# Minibinder mutations against a Bacillaceae DUF1259 protein

The target was a DUF1259 domain-containing protein from Bacillaceae.

Target sequence: MDELYQGYEDFRSKGEPKERKEKSLCHEFASIVHGKGKEQVEKGTCSVDLTRDFHVTIEGKDASSVLVAHLSFGELDNKGNALNLSEVTVLETEVFPFSKALLQQELTVSAIHNHWIYTDPTILYIHVQSVEPPINFAKKMAKAFSALKSFPVSSG

Starting minibinder: MFVLVIENKKRKTALIYTMDDDGKASSKLVDVDDPDAKKVIAYVADSKDIDDVKDNKIYVLVVDN

Folding the sequences together gives this model.
């Protein structure tokens, strides 16, 4: 596999970009969901912090900071499989369609609950897990995100 | 009241999500053979909002107030 990539690079050595060799797994993982990867090389982990593009209050106070769409992987093994985890804030009306989309991608929904009460609108948190190549997980999550009313955005 | 069940046919487990009228929501993982779980699953399955999705069944019951 690496020979195909290097062969492509040799073909492109006629003035094309050199940085294609430095694309990390974490960078590729994050780019699939349009986020920025946070890599801890020493631990072999990657995380991506996205958020939901809507407003929420808790007891009348702005609480948009509690909106998350977090993805991570770790425990990458020599077969290319990792422990993949995600936590996504959803609207009440999104619970069913997002859960169905996750199942269609053969992902495991591990929990659905609220963290906060007296929120407006009602929000819940869906947790997702898998053991598979991280790139597969990122692609599956990106497809499932299309079932949300808005695709998660990069938190700035 | 809202109830959603995700039954994993391969693992023989179900994740049962409930939302009460106060907006309190939780889920728990149960064995489908647990007698109490069987009652909840049967009740929600009678609602006929059931989809088979790969190795899972997803059930939805909405109880109007």
């Amino acid at each position: 596999m690496d020979e195909l990539y290097q062969g492509y690079e040799d073909f492109r050595s006629k003035g094309e970009p050199k940085e294609r060799k430095e694309k990390s797994l974490c960078h590729e993982f994050a780019s699939i969901v349009h986020g920025k990867g946070k890599e801890q090389v020493e631990k072999g982990t990657c995380s991506v912090d996205l958020t939901r593009d809507f407003h929420v209050t808790i007891e009348g106070k702005d609480a948009s900071s509690v909106l998350v769409a977090h993805l991570s992987f770790g425990e990458l093994d020599n077969k290319g499989n990792a422990l993949n985890l995600s936590e996504v804030t959803v609207l009440e009306t999104e619970v069913f369609p997002f859960s169905k989309a996750l199942l269609q991608q053969e992902l495991t929904v591990s929990a659905i609950h609220n963290h906060w009460i007296y929120t407006d609108p009602t929000i819940l948190y869906i947790h997702v897990q898998s053991v598979e190549p991280p790139i597969n997980f990122a692609k599956k999550m990106a497809k499932a995100f299309s079932a949300l009313k808005s695709f998660p955005v990069s938190s700035g | 009241m809202f109830v959603l069940v995700i039954e994993n046919k391969k693992r023989k487990t179900a994740l049962i999500y409930t939302m009460d009228d106060d907006g309190k929501a939780s889920s728990k993982l149960v064995d489908v053979d647990d007698p109490d779980a069987k009652k909840v699953i049967a009740y929600v399955a009678d609602s006929k909002d059931i989809d088979d999705v790969k190795d899972n069944k997803i059930y939805v019951l909405v109880v109007d107030n």

All structures and binding effects were computed rather than measured, and may be mistaken.

## The binder's second and third strands

S27K+K54Q scored far below the starting design. Binder Ser27 had packed against target Ile112 and hydrogen-bonded to its backbone, while binder Lys54 had touched target Glu106. The mutant had no reliable modelled placement, so the loss could not be traced to either site.

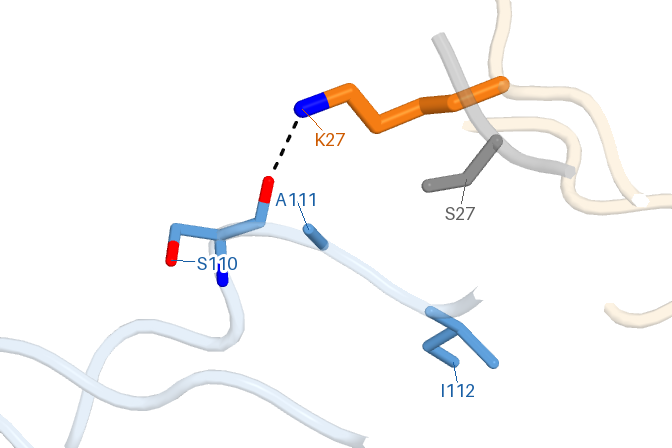
S27K near target Ser110, Ala111 and Ile112, with the old side chain gray, the new one orange and target residues blue. The close-ups each come from a single predicted structure, whose polar contacts are dashed; some don't hold up in repeat predictions, and the text doesn't count them.

L15Q+Y17R also gave a large predicted loss. On the binder's second strand, Leu15 had covered target Val109 and Ser110, and Tyr17 had covered target Val95, Ile112 and Leu124. No dependable complex emerged, plausibly because polar and charged replacements suited this mostly hydrophobic surface poorly.

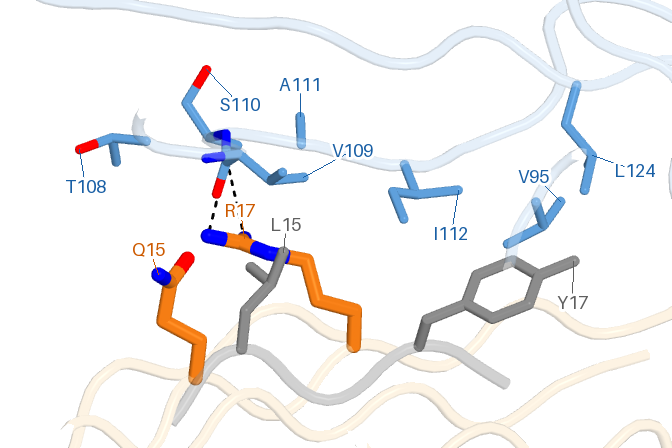
L15Q+Y17R with target Val95, Val109, Ser110, Ile112 and Leu124.

A25Y+D51E was predicted to be harmful. Binder Tyr25 kept the backbone bonds to target Asn114, hydrogen-bonded to target Glu92 and packed against His113, Asn114 and Leu124. Binder Glu51 preserved the salt bridge to target Lys100. However, binder Met19 lost target Glu92 and Leu124, suggesting that the new ring displaced existing packing.

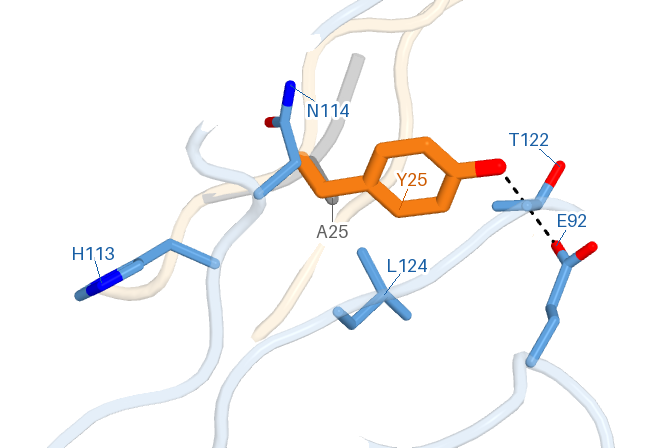
A25Y among target Glu92, His113, Asn114 and Leu124.

With A25E+K54N, predicted binding was essentially unchanged, and the starting design remained the current lead. Binder Glu25 touched target His113 and bonded to the Asn114 backbone, but the backbone-to-backbone pairing disappeared. Binder Asn54 traded contact with target Glu106 for a hydrogen bond to the Leu103 backbone. These exchanges may have cancelled out.

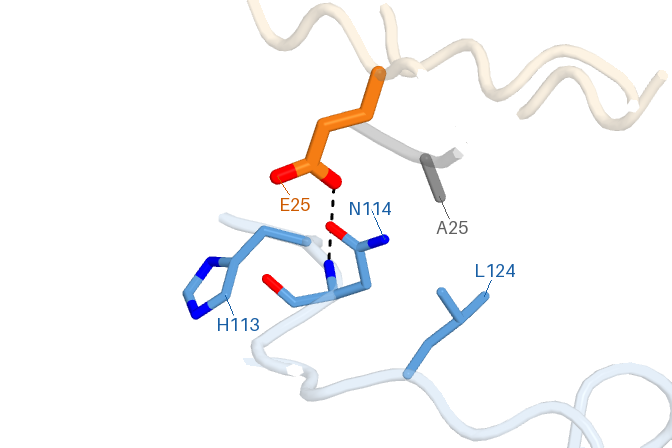
A25E beside target His113, Asn114 and Leu124.

## The target helix and neighboring strand

L29Y+D51Y scored far above the starting design and became the current lead. Binder Leu29 had made no lasting contact, whereas Tyr29 packed against target Ser110 and hydrogen-bonded to the Val109 backbone. Binder Tyr51 gave up the salt bridge to target Lys100 and packed against Phe96 in the helix. Either tyrosine, or both, could have supplied the gain.

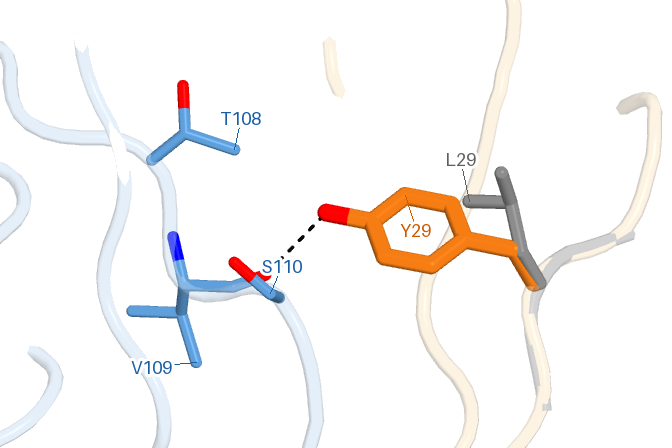
L29Y alongside target Thr108, Val109 and Ser110.

L4I+N56Y reduced predicted binding. Binder residues 4 and 56 still touched target Phe96 and Leu103, respectively. Elsewhere, binder Tyr29 lost its hold on target Val109 and Ser110, where binder Leu15 now packed. That exchange may have been costly, although its cause was unclear.

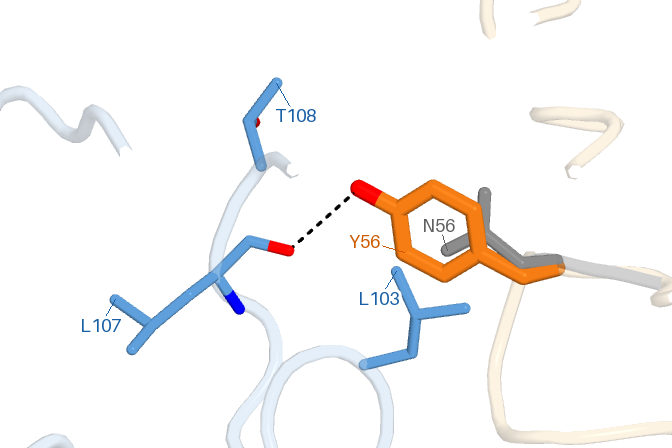
N56Y near target Leu103, Leu107 and Thr108.

Y51I+N56R was predicted to be very harmful. Binder Ile51 still reached target Phe96 and added Lys100. Binder Arg56 kept target Leu103 and hydrogen-bonded to Thr108 and the Leu107 backbone. These additions evidently did not compensate, perhaps because the aromatic ring was gone and binder Leu4 and Val53 lost target Phe96 and Lys100, respectively.

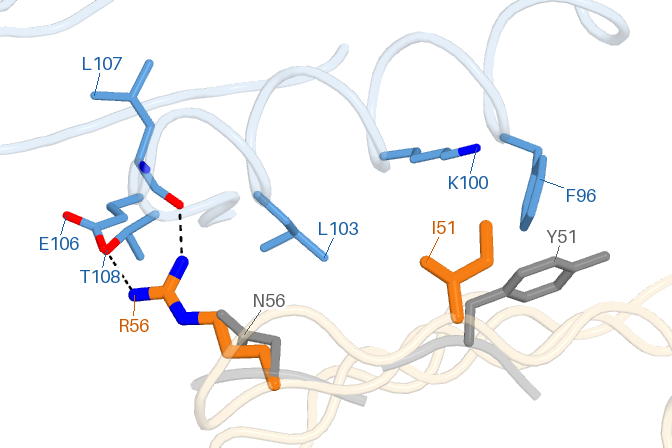
Y51I+N56R with target Phe96, Lys100, Leu103, Leu107 and Thr108.

A large predicted loss followed V53Y+K54E. Binder Val53 had nestled among Lys100, Leu103 and Gln104 of the target helix, but the bulkier tyrosine reached only Gln104. Binder Glu54 lost the lysine's contacts with target Gln104 and Glu106, possibly through repulsion from the latter's negative charge.

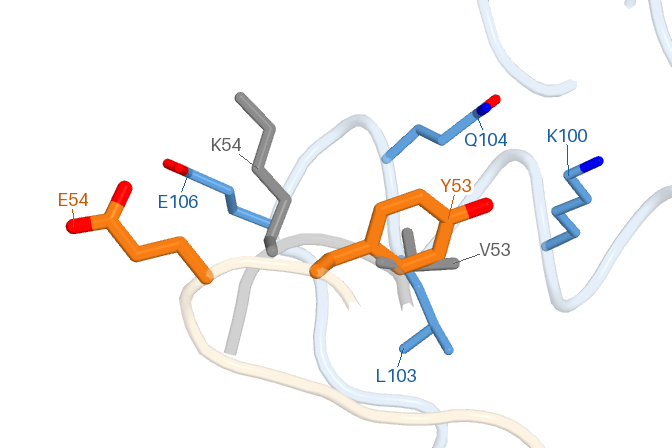
V53Y+K54E opposite target Lys100, Leu103, Gln104 and Glu106.

D46K+Y51D scored below the current lead. Binder Asp51 recovered the salt bridge to target Lys100 at the expense of packing on Phe96. Binder position 46, in a helix, made no persistent target contact with either side chain. The result therefore suggested that aromatic packing was worth more than the salt bridge, although an indirect effect of D46K remained possible.

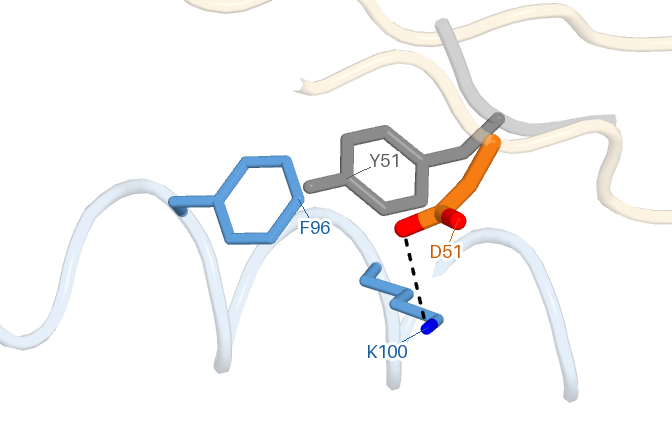
Y51D near target Phe96 and Lys100.

Predicted binding was sharply reduced by Y29I+V53A. Binder Ile29, lacking a hydroxyl, lost the bond to target Val109 and only grazed Ser110. Binder Ala53 appeared too short to reach the target helix, and binder Tyr51 also lost target Phe96.

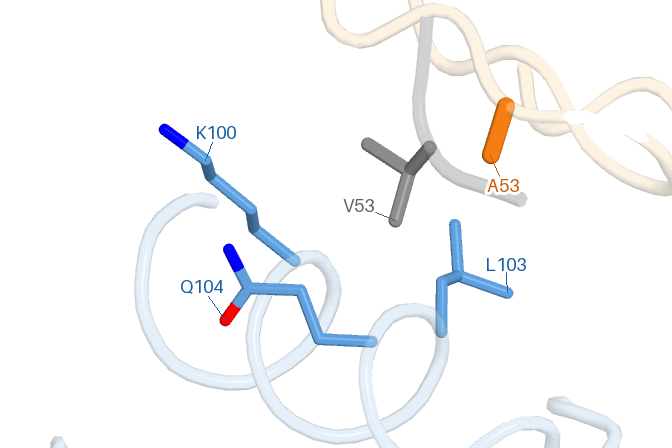
V53A facing target Lys100, Leu103 and Gln104.

Y29Q+V53Q likewise scored far below the current lead. Binder Gln29 could in principle hydrogen-bond, yet found no stable partner, and binder Gln53 retained only target Gln104. Smaller, larger and polar replacements of binder Val53 had all lost target Lys100 and Leu103. This suggested a close fit for valine, though each came with another mutation.

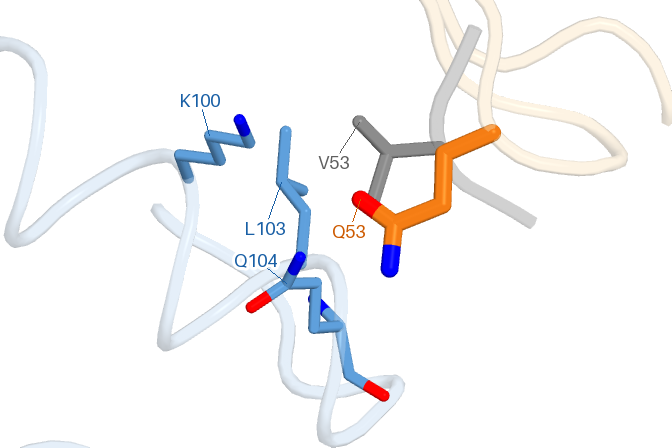
V53Q facing target Lys100, Leu103 and Gln104.

## The strand pairing and hydrophobic face

R11M+A25L produced a large predicted loss. The binder's loop residue Arg11 had only brushed target Thr108, and methionine made no lasting contact. Binder Leu25 packed against target Asn114 and Leu124, but lost the backbone bonds to Asn114. Binder Gly23 and Ser27 also lost backbone bonds, and Met19 left target Leu124. Bulk at position 25 may have pried the paired strands apart.

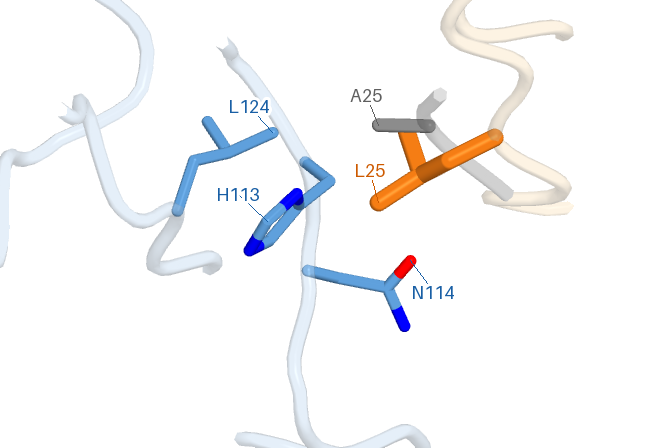
A25L beside target His113, Asn114 and Leu124.

L15Y+I58S was predicted to be severely harmful. Binder Leu15 had rested on target Ile112, and binder Ile58 had spanned target Phe96, Lys100 and Leu103. The mutant could not be placed with confidence. Crowding by tyrosine and loss of hydrophobic surface with serine were both plausible causes.

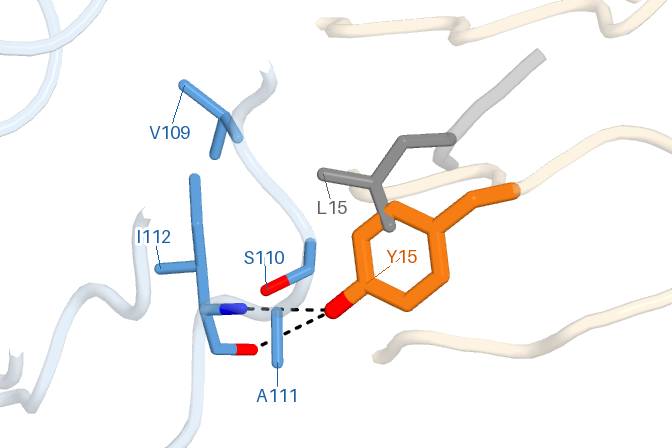
L15Y near target Val109, Ser110, Ala111 and Ile112.

Y17F+N56Y improved predicted binding and became the current lead. Binder Phe17 kept target Ile112 and exchanged Val95 for Leu124, while binder Phe2 picked up target Glu92 and Val95. Binder Tyr56 packed against target Leu103, as asparagine had. Removing a hydroxyl from a hydrophobic patch may have helped. N56Y had scored below the lead when paired with L4I, so its own contribution remained uncertain.

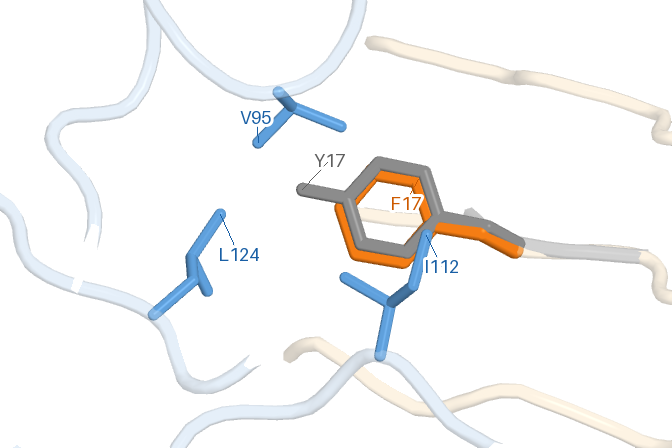
Y17F against target Val95, Ile112 and Leu124.

L4A+Y56I scored far below this new lead. Binder Ala4 lost target Phe96 and only skimmed Val95 and Ile112, while binder Ile56 still touched target Leu103. The binder shifted on the target, and its Ala25 lost the backbone bonds to target Asn114. The larger side chains may have helped hold the strands in alignment.

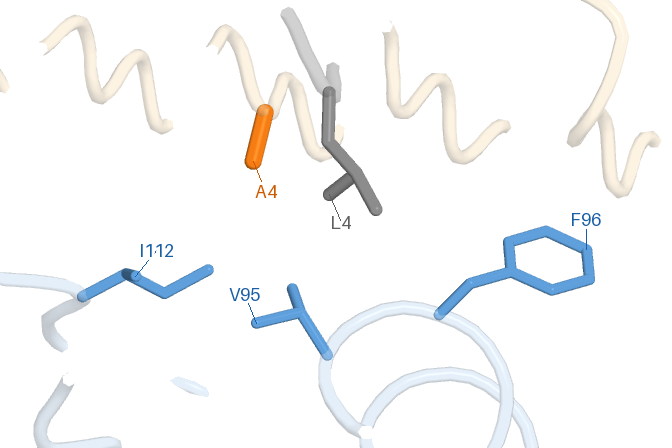
L4A near target Val95, Phe96 and Ile112.

A25G+S26D gave a predicted gain and was carried forward. Binder Gly25 shed alanine's packing on target Asn114 but kept the backbone bonds. Binder Gly23 regained a bond to target Asn114, and binder Phe17 added target Val95. Binder Asp26, like serine, only grazed target Ile112 and His113. Glycine may have let the strands settle together, but its effect was not isolated.

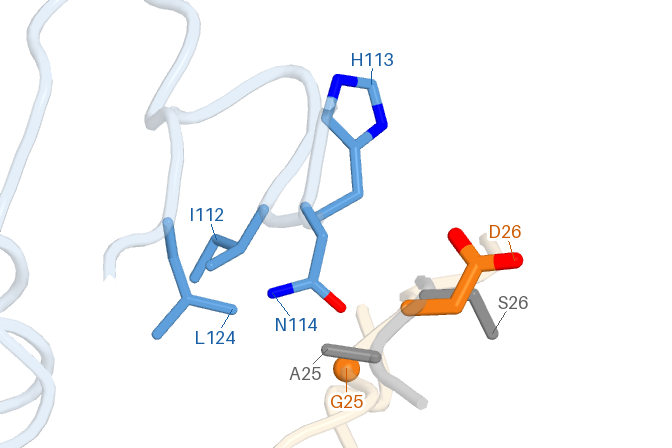
A25G+S26D along target Ile112, His113, Asn114 and Leu124.

## The interface as a whole

The best design carried Y17F+A25G+S26D+L29Y+D51Y+N56Y. It scored far above the starting design, with a confidently modelled interface.

Final sequence: MFVLVIENKKRKTALIFTMDDDGKGDSKYVDVDDPDAKKVIAYVADSKDIYDVKDYKIYVLVVDN

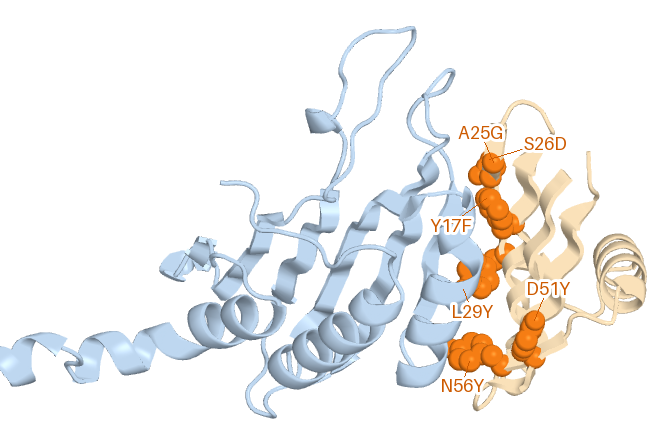
The final complex, with the target pale blue, the binder pale orange and side chains that differ from the start as orange spheres.

Because mutations were tested in pairs, individual preferences remained inferences. Along the target's strand, the predictions favored backbone pairing of binder Gly25 with target Asn114 and binder Ser27 with target Ile112. They also favored a tyrosine at binder position 29, able to hydrogen-bond to target Val109 and pack on Ser110. Position 25 did best when small, although glutamate appeared tolerated.

Over target Val95, Val109, Ile112 and Leu124, the predictions favored a hydrophobic layer formed by binder Ile6, Leu15, Phe17 and Met19. Against the target helix, they favored an aromatic residue at binder position 51 for Phe96, compact Val53 among Lys100, Leu103 and Gln104, and hydrophobic Ile58 across Phe96, Lys100 and Leu103. Binder Tyr56 and Val60 completed this face, and Lys54 lay beside target Glu106.

The predictions argued against tyrosine or leucine at binder position 25, polar or charged replacements at 15, 17 and 58, lysine at 27 and glutamate at 54. They also disfavored replacing binder Leu4, Tyr29 or Val53, and trading the ring at position 51 for a salt bridge.